# Mutating a minibinder against an ANTAR domain-containing protein

The target was an ANTAR domain-containing protein from an Acidobacteriota bacterium.

Target sequence: MEIRVAERTSELEKTIAELRENQRQKRQLESERSALSDRLETRKLVDRAKGILQRELMITEEEAYSTIRRESQDRRKSMKEIAESIVLNDELKYPPPRPRAGESRH

Starting minibinder: SDEDIREIRRLARELKRLTRKPEKTPDDKARIAEVNERLIVALKRLRAKVRDPRAAREIRKLVRAIEFLISIGAPDSYVAFKALFTKLVRLLR

Here is the predicted structure of the unmutated complex.
């Protein structure tokens, strides 16, 4: 009887350890996914901001990127924050059309 | 109008010098804002006197670009202004 209790206790401890490891792995994967999502969003915003700068300042793509990077350094803001402000300024001048029922905006 | 052109050249050179500074004091930023405003006014005066439609269009584009830099809070950006300076010099030849 005492040997069988010890065996079941050992099996429970092993199962608990496995569940804790799975939870750690899940949290790590969620963190990695969130980081990748943030990097993708930043790239999209920077690409949009470059296009706006190219049009408004009559400059090349390389010059537009350099402008965003330099403003990021000078203002101590992320590339994403600089790009967001440029995109927002453009959207205030040229508001996007309001979506119809059942459509989503991108 | 040689006087308008000389004023625009002087303002553009001063703006280039100020925007090139790696660290800008509050006095530098206040001067940059003043020079940008005066540059816009001088460009608009020149545009009103220019008869060539291509030159008038180029002046409008430069005014719009300077106003855009102000609207996004970057009138002190040397990288952005350097490209505009090249276009200003070409216009004034």

The structures and binding effects described here, however plausible, were computed rather than measured.

## Ser77His

With Ser77His, the binder was predicted to fall far short of the starting design. Ser77, in the loop before the binder's fourth helix, had hydrogen-bonded to the target's Glu71. The mutant could not be placed reliably on the target, perhaps because a rigid imidazole ring did not fit where the small hydroxyl had.

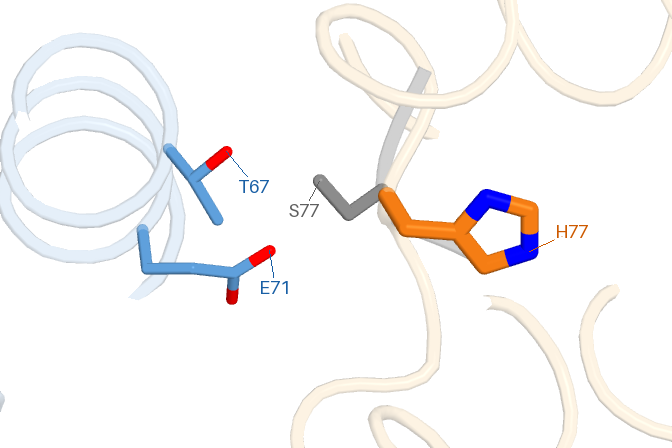
Ser77His beside the target's Thr67 and Glu71, with the old side chain in gray, the new one in orange and target residues in blue. These views use one predicted model apiece and draw its polar contacts as dashes; the description keeps to bonds found in a majority of the models.

## Ala74Met

Against the starting design, Ala74Met won on predicted affinity and became the incumbent. Both side chains lay against the target's Glu71 from the same binder loop, but the longer, flexible methionine probably covered more surface. The gain came even though the binder's Arg64 lost its salt bridge to target Glu56, and its Ser71 a hydrogen bond to target Asn89.

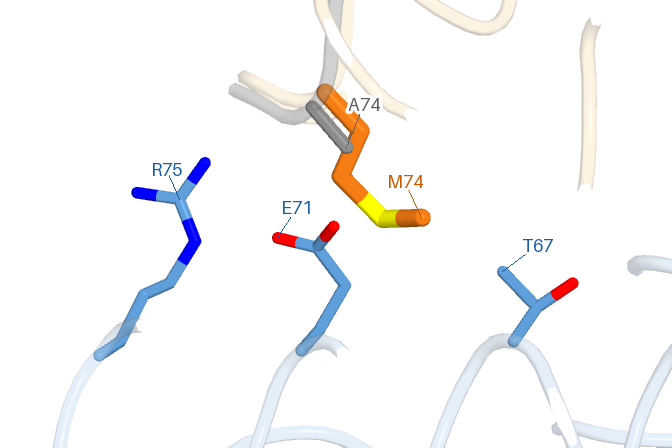
Ala74Met with the target's Thr67, Glu71 and Arg75.

## Ser77Asn

Predicted affinity improved again with Ser77Asn, which was carried forward alongside Met74. In the incumbent, Ser77 had only grazed the target's Thr67 and Glu71. Asparagine hydrogen-bonded to the Thr67 backbone and to Glu71, and rested against Arg70; its amide seemed to have the reach that serine lacked.

Elsewhere, the binder's Met74 now touched target Ile86. Binder Thr19 gained a backbone hydrogen bond with target Arg70, although binder Lys24 also came near that like charge.

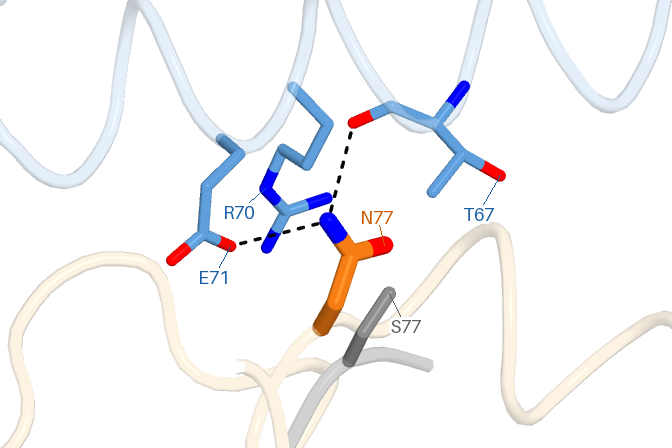
Ser77Asn among the target's Thr67, Arg70 and Glu71.

## Arg90Glu

Arg90Glu left modelled affinity essentially unaltered and was not kept. Neither side chain at this position in the binder's fourth helix made a lasting contact with the target, which probably explained why even a charge reversal mattered so little.

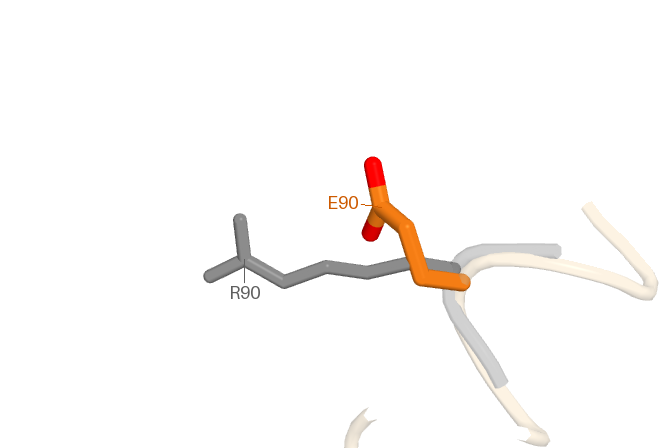
Arg90Glu, with no target residue near enough to be drawn.

## Asp76Tyr

The binder bearing Asp76Tyr badly underperformed the incumbent in the predictions. Asp76, in the binder's loop, had formed a salt bridge with the target's Arg75 while sitting near the like-charged Glu71. Tyrosine gave up the bridge and merely brushed Glu71, so the attraction had apparently been worth more than relief from the repulsion.

The binder's Asn77 also shifted its hydrogen bond from the backbone of target Thr67 to the side chain, and binder Thr19 and Lys24 lost touch with target Arg70.

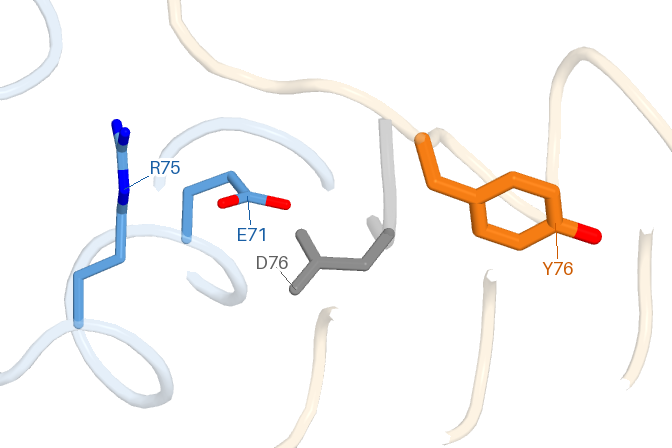
Asp76Tyr with the target's Glu71 and Arg75.

## Asn77Thr

Asn77Thr sharply weakened predicted affinity. No dependable bound structure emerged to replace the one in which asparagine engaged the target's Thr67, Arg70 and Glu71. Threonine is polar too, but it is shorter and branches close to the backbone, which may have put those hydrogen bonds out of reach and strained the loop.

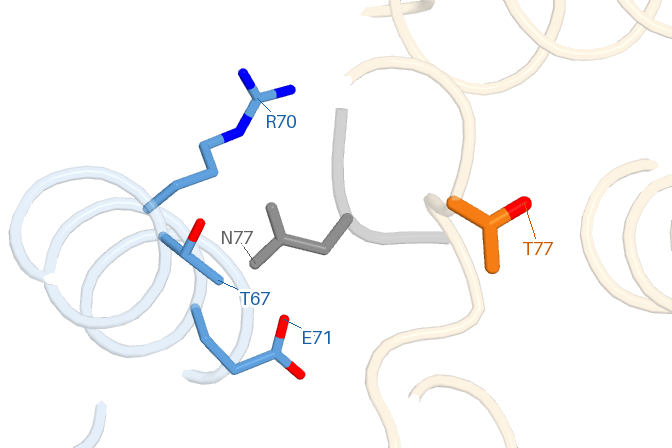
Asn77Thr laid onto the earlier design's pose, near the target's Thr67, Arg70 and Glu71.

## Tyr78Glu

With Tyr78Glu, the binder was predicted to perform much like the incumbent, which stayed in place. Tyr78, at the start of the binder's fourth helix, had leaned on the target's Arg70. Glutamate kept that contact and added a salt bridge, but Arg70 lost its hydrogen bond with binder Thr19 and its packing with binder Asn77. The gain and losses may have cancelled.

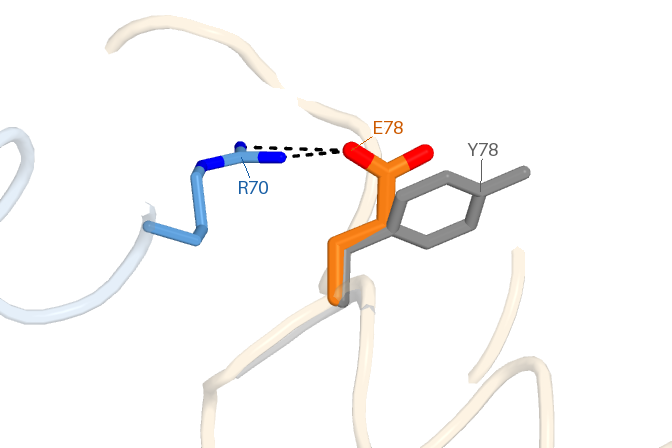
Tyr78Glu next to the target's Arg70.

## Lys87Glu

Against the incumbent, Lys87Glu lost heavily on predicted affinity. From the binder's fourth helix, Lys87 had lain along the target's Met58 and hydrogen-bonded to its backbone. The mutant's binding mode was uncertain, but a carboxylate cannot donate a hydrogen bond to a backbone carbonyl as the lysine presumably had.

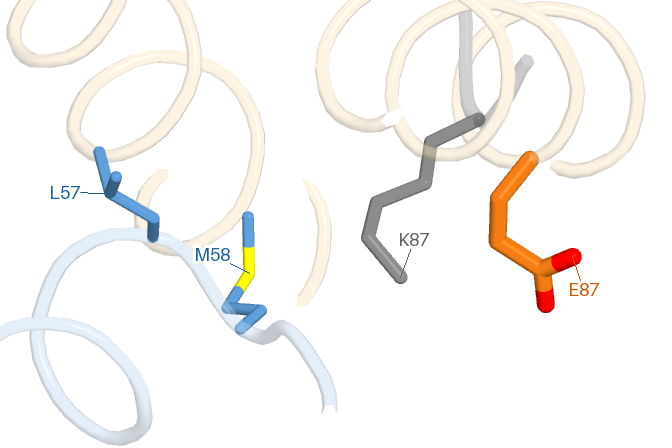
Lys87Glu laid onto the earlier design's pose, beside the target's Leu57 and Met58.

## Met74Arg

Computed affinity was greatly diminished by Met74Arg, and the complex could not be modelled with confidence. Methionine had packed against the target's Glu71 and Ile86. Arginine might have paired with the glutamate, but it would also have brought charge toward nonpolar Ile86 and the target's nearby arginines. Given the earlier alanine, the site seemed to prefer nonpolar side chains, with length helping only among those.

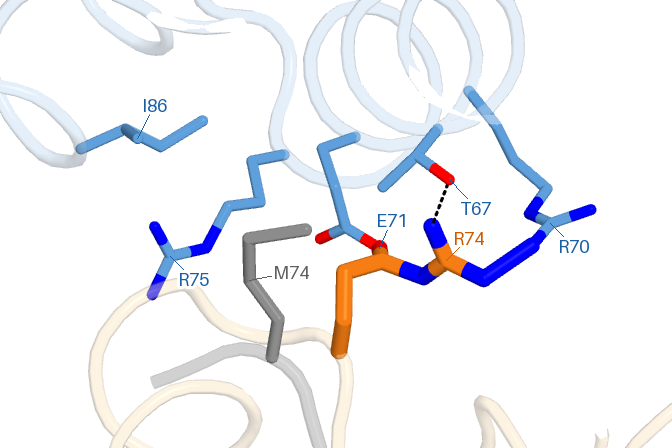
Met74Arg among the target's Thr67, Arg70, Glu71, Arg75 and Ile86.

## Lys87Asn

Lys87Asn left predicted affinity severely compromised. Asparagine made only glancing contact with the target's Leu57 and Met58, losing lysine's packing and its hydrogen bond to the Met58 backbone. Binder Thr19 also lost its bond to target Arg70. Since a neutral amide fared poorly as well as glutamate, the position probably needed lysine's length, its positive tip or both.

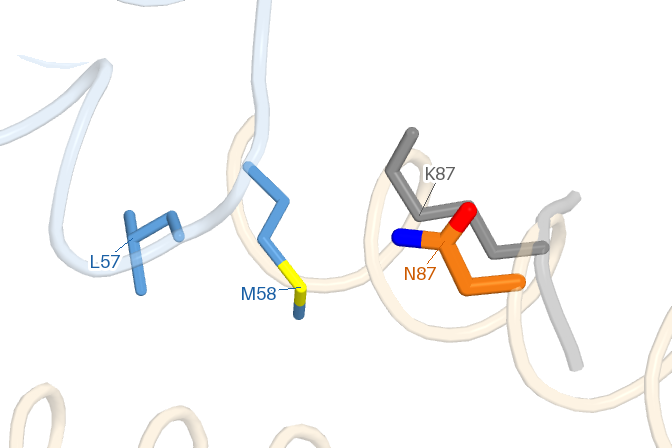
Lys87Asn with the target's Leu57 and Met58.

## Ala65Gln

The binder bearing Ala65Gln was predicted to trail the incumbent by a wide margin. Ala65, in the binder's third helix, had sat against the target's Leu57. The mutant found no convincing placement, suggesting that this close, nonpolar contact left no room for a longer polar side chain.

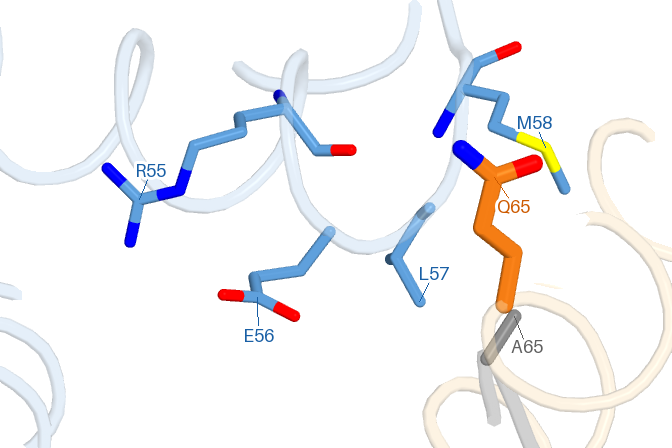
Ala65Gln laid onto the earlier design's pose, near the target's Arg55, Glu56, Leu57 and Met58.

## Gly73Leu

Gly73Leu greatly reduced expected affinity and left the bound arrangement unresolved. Gly73, in the loop after the binder's third helix, had made a backbone hydrogen bond with the target's Arg75. Glycine allows backbone angles that are costly for leucine, so the mutation may have distorted the loop.

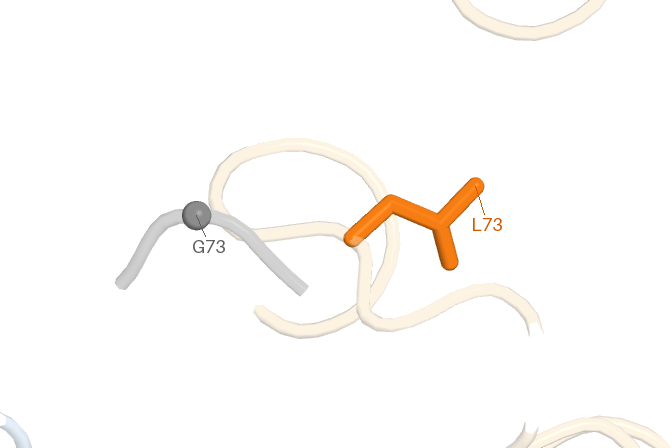
Gly73Leu laid onto the earlier design's pose, with no target residue close enough to show.

## Lys29Gln

With Lys29Gln, the binder was predicted to do far worse than the incumbent. Lys29, in the binder's second helix, had been near the target's like-charged Arg75, whereas glutamine made no persistent target contact. Removing a repulsion might have been expected to help. The binder's Thr19, Lys24 and Asn77 all lost contacts with target Arg70, but these changes did not clearly explain so large a drop.

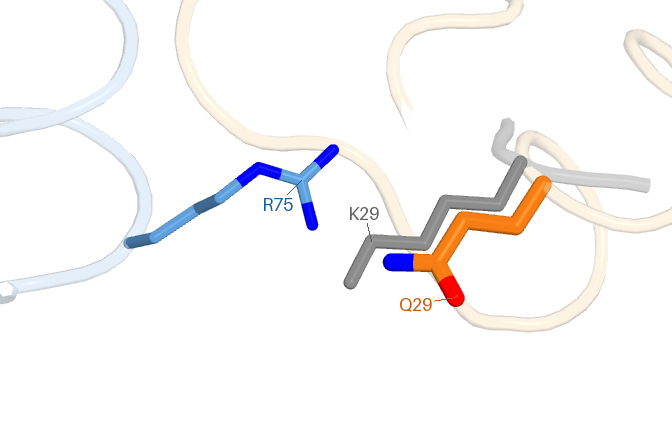
Lys29Gln with the target's Arg75.

## Leu62Lys

Leu62Lys lost to the incumbent by a large margin in predicted affinity, with no trustworthy model of the complex. Leu62, in the binder's third helix, had only skimmed the target's Met58, so lost contact alone was a poor explanation. The leucine may have supported the binder's own helical packing, which a charged side chain could have disturbed.

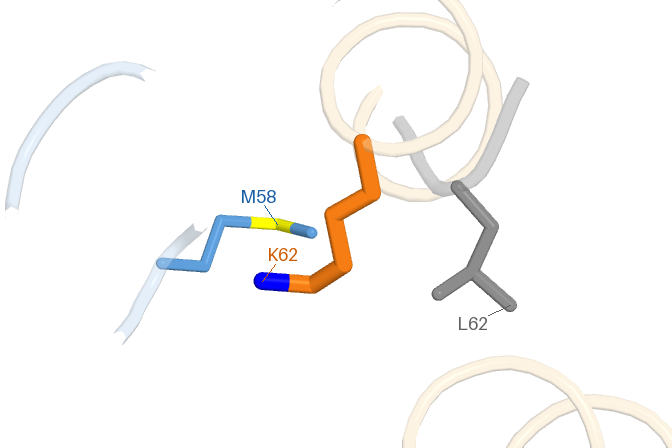
Leu62Lys laid onto the earlier design's pose, beside the target's Met58.

## Phe68Glu

Modelled affinity fell steeply with Phe68Glu. From the binder's third helix, Phe68 had spread across the target's Ile52, Leu53, Glu56 and Leu57. No reliable pose was found for the mutant. Glutamate would have stripped the aromatic cover from this largely hydrophobic patch and put a negative charge near Glu56.

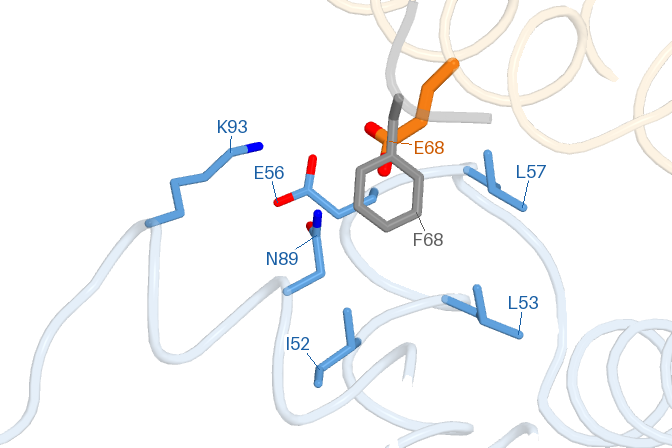
Phe68Glu laid onto the earlier design's pose, with the target's Ile52, Leu53, Glu56, Leu57, Asn89 and Lys93.

## Leu69Gln

Predicted affinity was also badly compromised by Leu69Gln, whose position on the target remained uncertain. Leu69 had joined its binder neighbours Ala65 and Phe68 around the target's Leu57. Glutamine is similar in size, so the likely cost was burying a polar amide against a hydrocarbon surface.

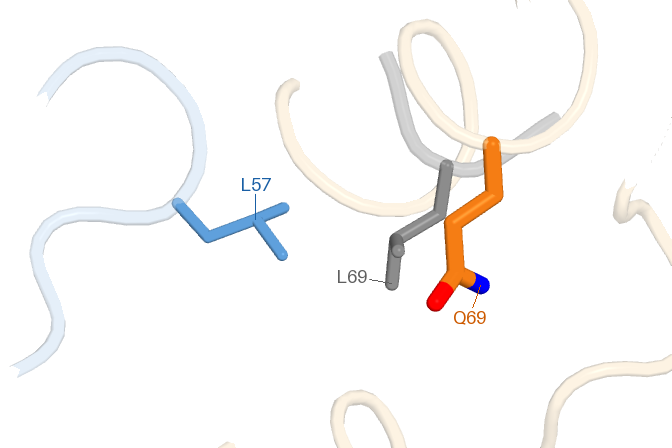
Leu69Gln next to the target's Leu57.

## Asn77Trp

The binder bearing Asn77Trp came out far below the incumbent in predicted affinity and had no well-defined bound structure. A bulky indole probably could not occupy asparagine's place among the target's Thr67, Arg70 and Glu71. Together with histidine and threonine, it suggested that this site tolerated neither rings nor branching near the backbone.

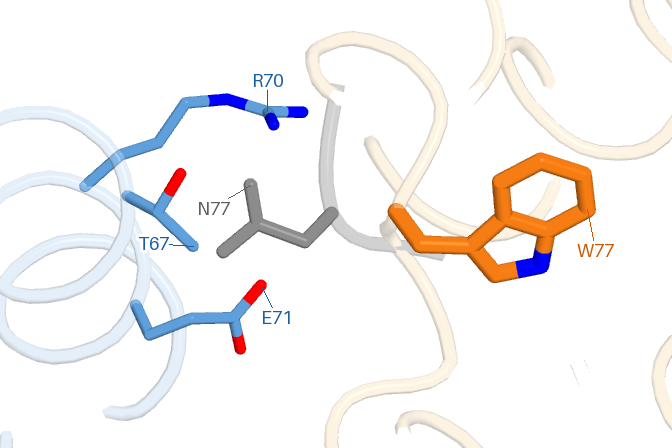
Asn77Trp among the target's Thr67, Arg70 and Glu71.

## The resulting design

The best design carried Ala74Met and Ser77Asn. It was predicted to bind far better than the starting minibinder, and its interface was modelled with confidence.

Final sequence: SDEDIREIRRLARELKRLTRKPEKTPDDKARIAEVNERLIVALKRLRAKVRDPRAAREIRKLVRAIEFLISIGMPDNYVAFKALFTKLVRLLR

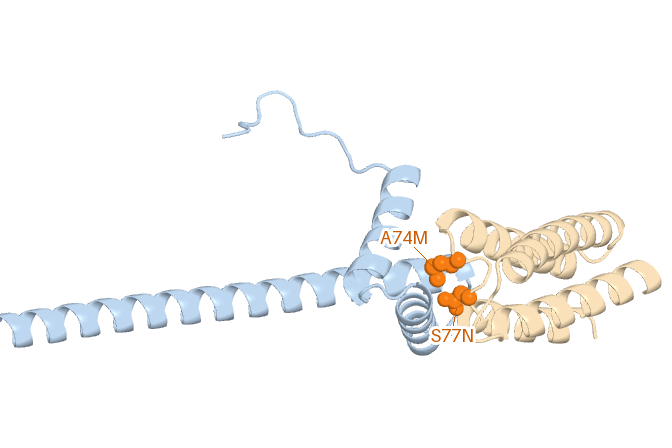
The whole final complex, with the target in pale blue, the binder in pale orange and the side chains that differ from the start as orange spheres.

## What this target wants from a binder

The predictions favored nonpolar cover for the target's Ile52, Leu53 and Leu57, supplied by the binder's small Ala65, aromatic Phe68 and aliphatic Leu69. Beside this patch, they favored a long, positive Lys87 reaching the backbone of target Met58.

Around the target's Thr67, Arg70, Glu71 and Arg75, they favored a closely fitted binder loop: glycine at 73, nonpolar methionine at 74, an acidic residue at 76 for Arg75, and asparagine's compact amide at 77. Binder position 78 accepted tyrosine or glutamate, and position 90 either charge. The binder's Lys61, Ile72 and Val79 also packed against the target but were never varied.

The predictions argued against polar replacements at binder positions 62, 65, 68 and 69, arginine at 74, rings or threonine at 77, and shorter side chains at 87. They also favored keeping the binder's Lys29 and Asp76, even though each sat near a like charge on the target.